# Shaping a minibinder against RecO

A tryptophan sits on a strand of the bacterial DNA repair protein RecO, with a leucine and an arginine just before it and a proline just after. This stretch and the charged residues nearby form the site for a helical minibinder of 68 residues.

Target sequence: MDKPRSLRVEAVVLRHSDFGEADRLLTLYTREQGKTRAVAKGARKIASRKAGHLEPFTRVKLQLARGRDLFIVTQAETVDAYPALRVDLTLTGYAAYVLELIDRFVPDEESASPSLYRLLTETLSRLDAGENPWLTVRSCEMRLLDLLGFRPRLFECANCGNEIQPEDQFFSAALGGAVCPRCGQGLPRLWPVSVDALKYLRHFQRSDHRAAARARPDAETQKEIEAVMQGYFQYLLERELNTPGFIKQIAN

Starting binder: MERIKEILKDMKFNANAIAYYAEKVREFEEAIKAGEEINEEAYKRSKRFLKMYEKWYADLLKELKELL

Structure prediction before any mutation:
């Protein structure tokens, strides 16, 4: 027997959608199986006992039965509902953004990543605990890039390789890193990166969670960092969607 | 045809940057006109980037005209 008929997993619910008249199709990030889809039968019924356990952001223990094409949820027990995330519209937005990043960037076939599961659950816990959400999400983004194999080059120019000097730089998504002012004159689609923005980007590459509690950058530095991170993820998303293997996997 | 598509993508990027920095420069200049204190280094930096993106946009437009 290569695959069991039933499994027990711990997961975060990434999203759900309607499935037939009374059911939900869940997309989960599981600790044991990675990104997985499962059907929760009857979850849309008013009297459903499963529905409350299976909302987005919920960390849940599940019993899954292996169906023909999809897993079927047979039991669900909430591990953490992250209640502060559900009543604060700003925190809900940050949590939804984190879930969307993982949903869009992690393929269904990829084996489980304990580090990714830990990143996801720790990020949700930090947001729920009232840690600074801007800093928490920027840290999560940088760590996610590292886990996906797209760690930005922030100490040498991604074009010429020279050591970065204490002056304004650029960021190139295509080169995956910081670019010095001289190289920038010949490259397309560059975001400016101030000395301060670069210091924070380097800081977010560290896995030291205590350092993340430091003072926030000013509003201008925040906008620069946001533009770089969002631009890099957007670039990577567009590149991944154009890959023939990815398209073939979706079609199956 | 591939170069034209890349030029248009680059021009769109630079146009968005121009719009952003033009608005920032305008806000600084209104504050100066009103007698308000401003961050002089941020003002100079915004003007420098506005000029830089305008130059890059103009260079792309010139190249586009040569291909058409």
């Amino acid at each position: 027997m290569d695959k069991p008929r039933s499994l027990r997993v711990e997961a975060v619910v990434l999203r759900h959608s309607d499935f037939g008249e009374a059911d939900r199709l869940l997309t989960l990030y599981t600790r044991e199986q990675g990104k997985t889809r499962a059907v929760a039968k009857g979850a849309r019924k008013i009297a459903s006992r499963k529905a409350g356990h299976l909302e987005p952001f919920t960390r849940v223990k599940l019993q899954l039965a292996r169906g023909r094409d999809l897993f079927i949820v047979t039991q669900a027990e909430t591990v953490d509902a992250y209640p502060a995330l559900r009543v604060d519209l700003t925190l809900t937005g940050y949590a939804a953004y984190v879930l969307e990043l993982i949903d869009r960037f992690v393929p269904d076939e990829e084996s489980a990543s304990p580090s990714l599961y830990r990143l996801l659950t720790e990020t949700l816990s930090r947001l729920d605990a009232g840690e600074n959400p801007w800093l928490t999400v920027r840290s999560c983004e940088m760590r996610l890039l590292d886990l996906l194999g797209f760690r930005p080059r922030l100490f040498e120019c991604a074009n010429c390789g020279n050591e970065i000097q204490p002056e304004d730089q650029f960021f190139s998504a295509a080169l995956g890193g910081a670019v010095c002012p001289r190289c920038g004159q010949g490259l397309p689609r560059l975001w400016p990166v101030s000395v301060d923005a670069l210091k924070y980007l380097r800081h977010f590459q560290r896995s030291d969670h205590r350092a993340a509690a430091r003072a926030r950058p000013d509003a201008e530095t925040q906008k620069e960092i946001e533009a770089v991170m969002q631009g890099y993820f957007q670039y990577l998303l567009e590149r991944e969607l154009n890959t023939p293997g990815f398209i073939k996997q979706i079609a199956n | 045809m591939e170069r034209i598509k890349e030029i248009l993508k680059d021009m769109k990027f630079n146009a968005n940057a121009i719009a952003y920095y033009a608005e920032k420069v305008r806000e600084f200049e209104e504050a100066i006109k009103a007698g308000e204190e401003i961050n002089e280094e941020a003002y100079k930096r915004s003007k420098r980037f506005l000029k830089m993106y305008e130059k890059w946009y103009a260079d792309l437009l010139k190249e586009l005209k040569e291909l058409l």

The structures and outcomes described here all come from computation, and none has been measured in the laboratory.

In the starting model, the binder's first helix lies against RecO's R189, L190 and W191, while its second helix reaches F170, P192 and the acidic D168 and E224. Every residue numbered above 68 belongs to RecO, and all others belong to the binder. Each step alters the running best, initially the starting design, and is compared with it.

## Step 1: F13M

With F13M, predicted affinity falls sharply. F13, on the first helix, rests against RecO's R189, L190 and W191, whereas the methionine variant cannot be placed reliably on the target. Methionine is also hydrophobic, so the result suggests a need for the broad, rigid face of a ring. F13 stays.

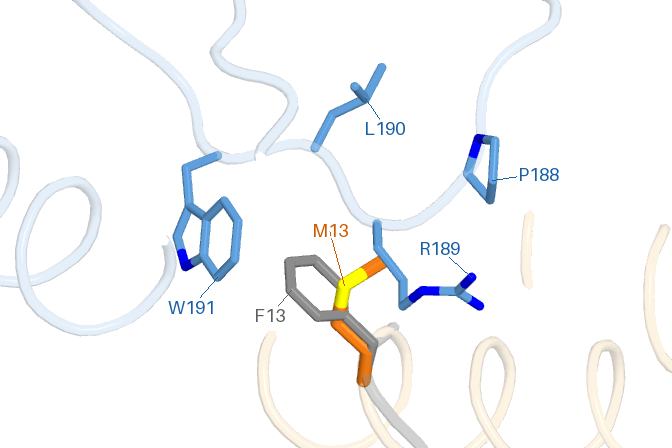
F13M overlaid on the earlier pose near R189, L190 and W191, with the old side chain gray, the new one orange and the target's residues blue. Only one of the repeated predictions is pictured each time, with dashes for its possible hydrogen bonds; some don't hold up in repeat predictions, and the text doesn't count them.

## Step 2: R45K/Y53D

R45K/Y53D scores far below the running best. On the second helix, R45 forms salt bridges with D168 and E224, while Y53 covers P192 and hydrogen-bonds to the backbone of L190. The variant has no dependable binding mode. Lysine keeps the charge but has less hydrogen-bonding capacity, and aspartate gives up the ring. Either could be responsible, and both are dropped.

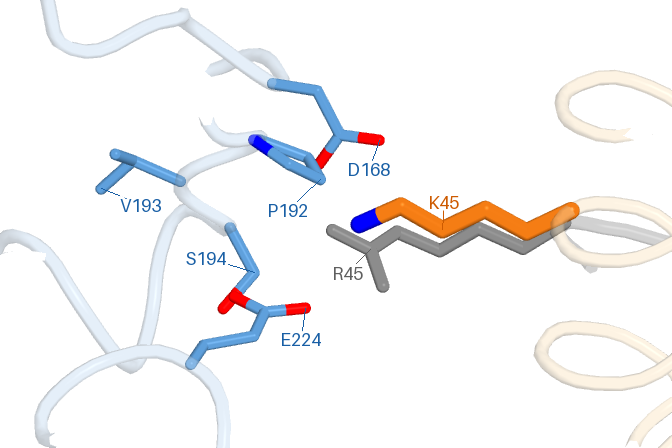
R45K overlaid on the earlier pose, with RecO's D168, S194 and E224.

## Step 3: Y21I

Y21I leaves predicted binding essentially unchanged. Y21, on the first helix, only grazes P192, and isoleucine packs against it. Binder residues A17 and Y20 also gain contact with W191, and Y20 with A227, but W56 leaves L190. The extra packing brings no net benefit, and tyrosine is retained.

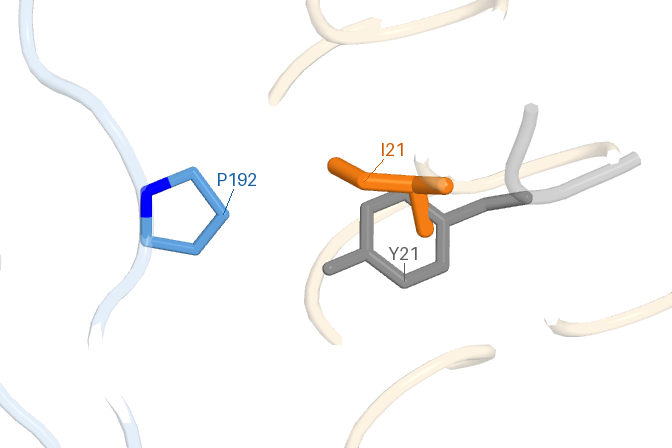
Y21I beside RecO's P192.

## Step 4: F49Y

Predicted affinity increases with F49Y. The ring on the second helix still lies against P192, and its new hydroxyl forms a hydrogen bond with D168, although R45 loses its salt bridge to that aspartate. Tyrosine plausibly suits a spot where a nonpolar surface borders a charged one. This variant becomes the running best.

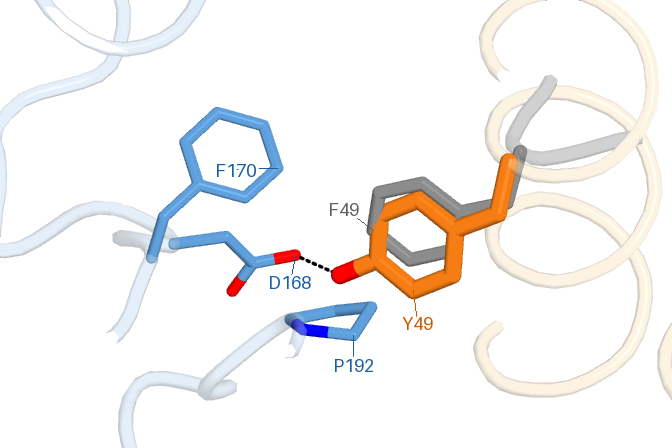
F49Y with RecO's D168, F170 and P192.

## Step 5: M52I/W56N

M52I/W56N greatly reduces predicted binding. M52 and W56, a turn apart on the second helix, both pack against F170, and without them no convincing complex emerges. Replacing tryptophan with the small, polar asparagine removes much nonpolar surface, but the branched isoleucine may also fit poorly. The pair is discarded.

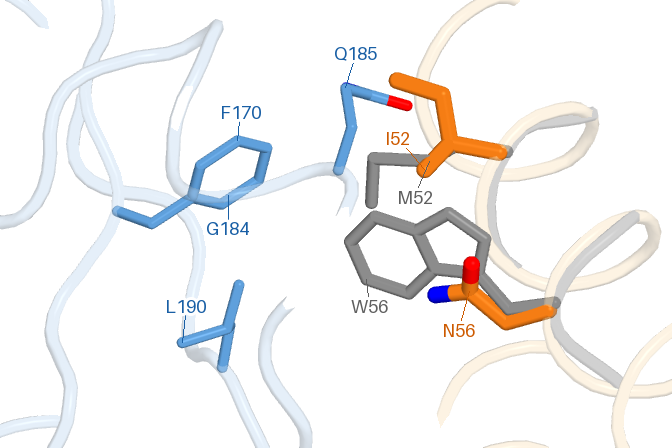
M52I/W56N overlaid on the earlier pose near RecO's F170, Q185 and L190.

## Step 6: F13I/Y20L

Predicted affinity drops steeply with F13I/Y20L. Both rings belong to the first helix: F13 lies on R189, L190 and W191, while Y20 merely brushes K223. The variant's position on RecO is uncertain. This agrees with the preference for a ring at position 13 suggested by step 1, though Y20L may contribute. Neither is kept.

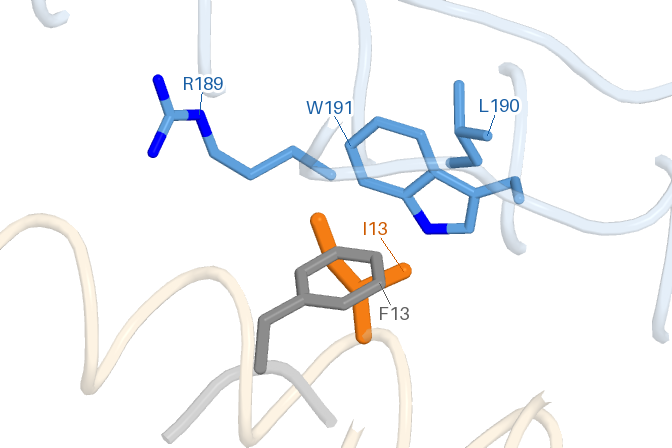
F13I with RecO's R189, L190 and W191.

## Step 7: R45V

R45V on its own scores far below the running best. R45 now lies against S194 and pairs with E224, and the valine variant finds no reliable pose. Valine has neither the reach nor the charge for that salt bridge, a likely reason for the loss. Arginine remains.

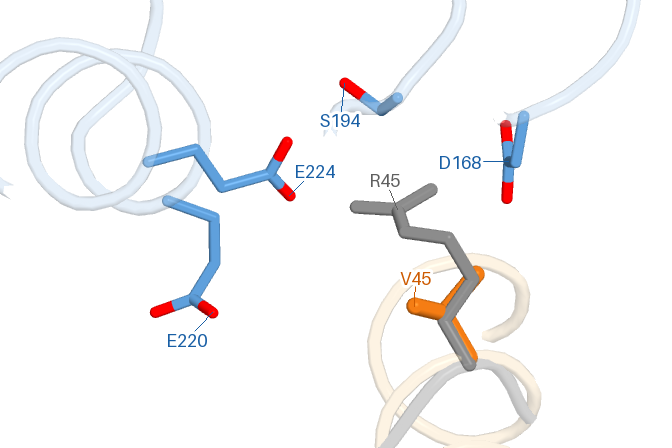
R45V overlaid on the earlier pose, with RecO's D168, S194 and E224.

## Step 8: K24Q

Predicted binding is about the same after K24Q. K24, on the first helix, forms a salt bridge with E220 but also sits near the positive K223. Glutamine makes only glancing contact with K223. Losing an attraction and a repulsion together may roughly cancel out, and the running best keeps its lysine.

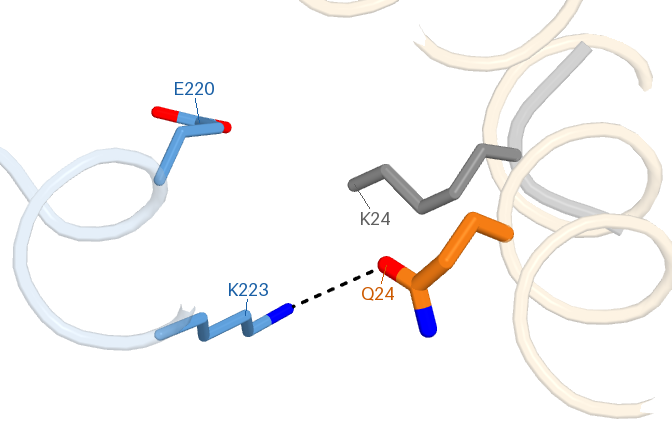
K24Q near RecO's E220 and K223.

## Step 9: M52Q/E54K

M52Q/E54K improves predicted binding. On the second helix, Q52 trades methionine's packing on F170 for a hydrogen bond to Q185, a natural pairing of amides. Position 54 has no lasting target contact before or after. Elsewhere, K24 is no longer close to K223, and Y49 loses its hydrogen bond to D168.

The new amide bond is an appealing explanation, but E54K also makes the binder more positive, and the effects cannot be separated. Both substitutions enter the running best.

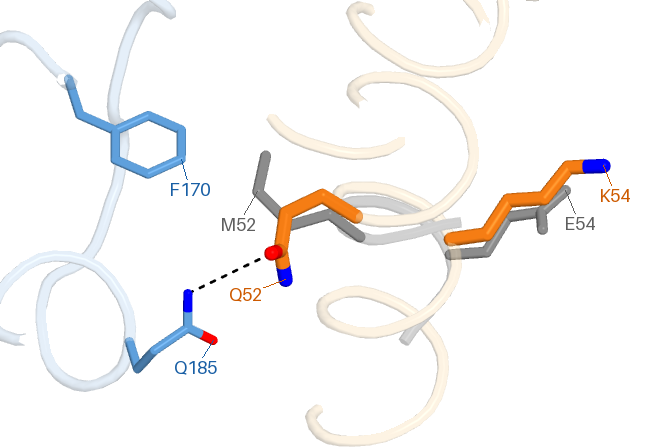
M52Q/E54K with RecO's F170 and Q185.

## Step 10: K9E/N39Y

Predicted affinity decreases greatly with K9E/N39Y. On the first helix, K9 packs against R189 despite their like charges, and E9 turns this into a salt bridge. However, E6 loses its own bridge to R189, and W56 its packing on Q185. In the binder's loop, N39 hydrogen-bonds to D218, whereas Y39 makes no stable contact. The new bridge may simply displace an existing one while other contacts are lost. The pair is set aside.

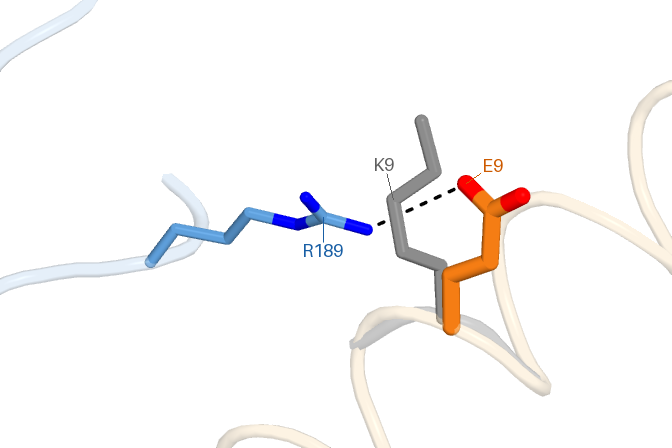
K9E beside RecO's R189, with the old binder overlaid on the new pose.

## Step 11: E6R/D10E

E6R/D10E also scores far below the running best. E6 and D10, a turn apart on the first helix, each form a salt bridge with R189. R6 makes no persistent contact, and the longer E10 lies against P188 and R189 without bridging. Farther away, binder residues F28, N39 and W56 lose contacts with E220, D218 and Q185, respectively. Undoing the charge pairing around R189 probably matters, though neither substitution is isolated. E6 and D10 stay.

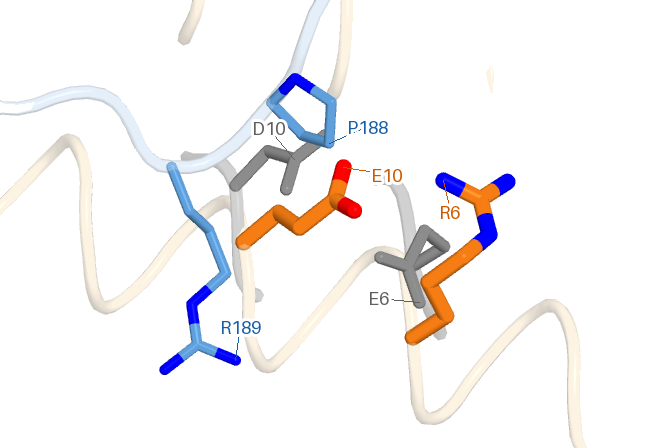
E6R/D10E near RecO's P188 and R189.

## Step 12: K9N/Y49M

K9N/Y49M brings a large fall in predicted affinity, and the complex is no longer modelled with confidence. Asparagine removes the like charge beside R189 but also shortens the side chain that packs there. Methionine takes away the ring that lies on P192. Either loss could count, and neither substitution is carried forward.

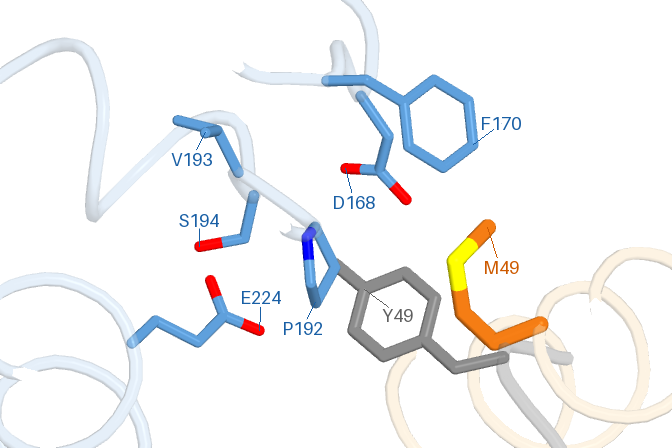
Y49M with RecO's D168, F170 and P192.

## Step 13: Y53K

Predicted binding is greatly reduced by Y53K. Tyrosine both covers P192 and hydrogen-bonds to the L190 backbone, and the lysine variant has no well-defined pose. Lysine can donate hydrogen bonds but offers no flat face to the proline. Together with step 2, this suggests that a charged side chain is a poor replacement here. Y53 is retained.

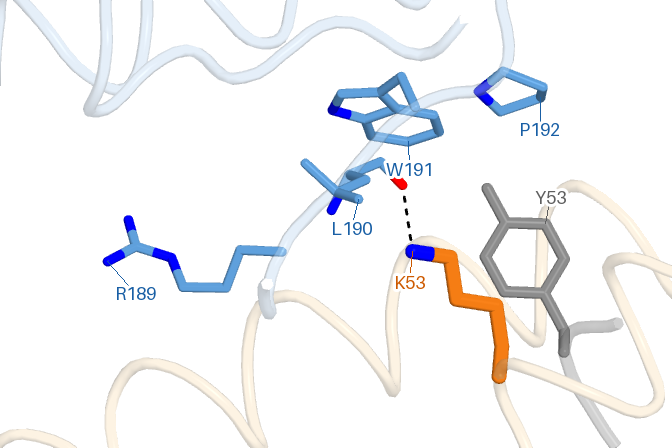
Y53K with RecO's L190, W191 and P192.

## Step 14: D10F/N39R

With D10F/N39R, predicted affinity falls a long way. F10 exchanges the salt bridge to R189 for packing on R189 and W191, while R39 replaces the hydrogen bond to D218 with a salt bridge. The binder also shifts: K9 leaves R189 for E238, F13 leaves R189 and meets A227, and E6 packs on R189. Contacts that look attractive individually may thus come at the cost of the original fit. The running best stands.

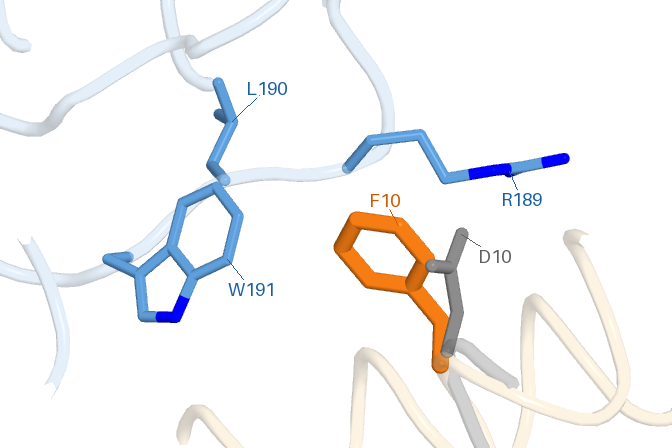
D10F near RecO's R189, L190 and W191, with the old binder overlaid on the new pose.

## Step 15: Y49I

Y49I lowers predicted affinity sharply. Isoleucine still packs on P192, and R45 regains its bridge to D168, but F28 and A42 lose contact with E220, and N39 with D218. The local contacts alone do not explain the drop. Since phenylalanine and tyrosine both serve here, while the methionine and isoleucine variants fare badly, a ring may help seat the binder. Y49 stays.

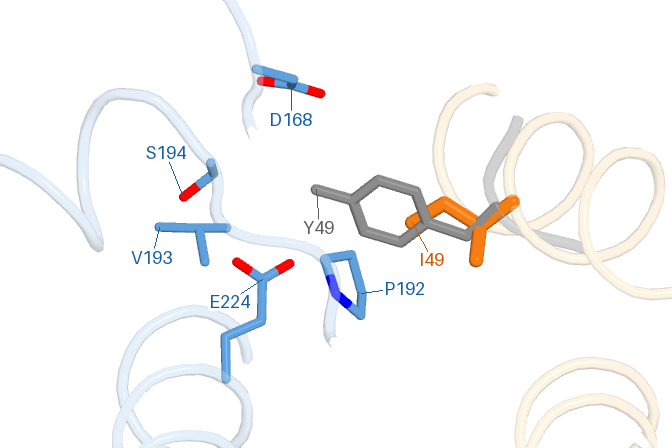
Y49I with RecO's D168, P192 and S194.

## Step 16: W56R

W56R scores far below the running best. W56 packs against F170, Q185 and L190 and hydrogen-bonds to Q185, whereas arginine only skims L187 and P188. The first helix gains contacts, including a salt bridge from K12 to E238, but F28, N39 and R45 lose contacts with E220, D218 and S194. As in step 5, a polar replacement seems unable to cover this largely nonpolar patch. The substitution is dropped.

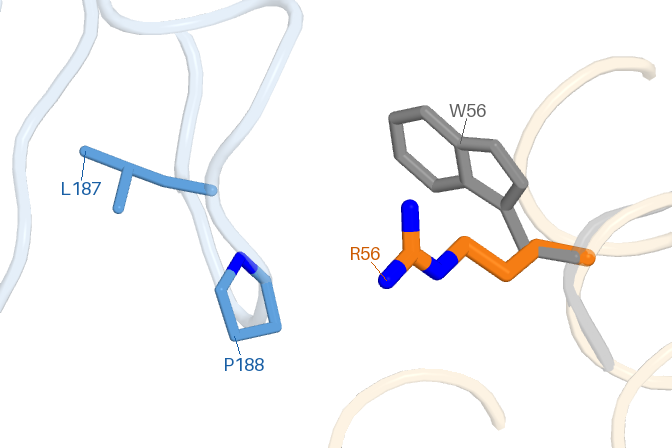
W56R near RecO's L187 and P188, with the old binder overlaid on the new pose.

## The resulting design

The best design overall carries F49Y/M52Q/E54K, from steps 4 and 9. It scores far above the starting design in predicted binding, and its interface is modelled with confidence.

Final binder: MERIKEILKDMKFNANAIAYYAEKVREFEEAIKAGEEINEEAYKRSKRYLKQYKKWYADLLKELKELL

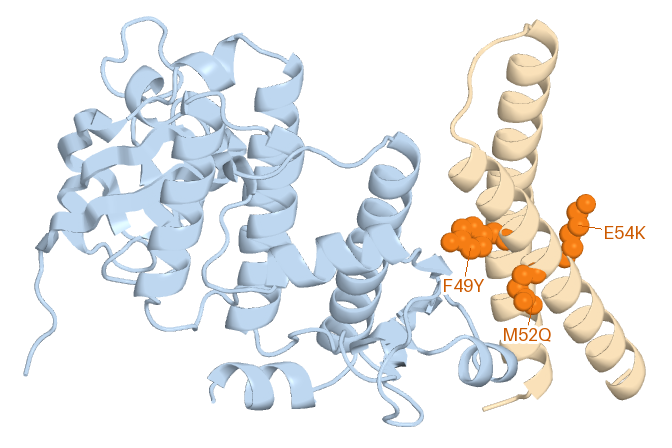
The whole final complex, with RecO pale blue, the binder pale orange and the side chains that differ from the start as orange spheres.

## What RecO asks of a binder

The predictions favor an aromatic core: F13 against R189, L190 and W191, Y49 and Y53 on P192, and W56 across F170, Q185 and L190. Tyrosine is preferred to phenylalanine at position 49, although its hydrogen bond to D168 does not persist in the final model.

Around this core, they favor R45 reaching E224, and they support keeping E6 and D10 paired with R189 and N39 with D218, though those three were changed only in combinations. Q52, facing Q185, is favored together with K54. Position 21 tolerates isoleucine and position 24 glutamine, without predicted gain.

The changes to avoid, by these predictions, are replacing the core rings with aliphatic or polar side chains, removing the arginine at position 45, and adding a salt bridge or hydrophobic contact at the expense of the existing fit.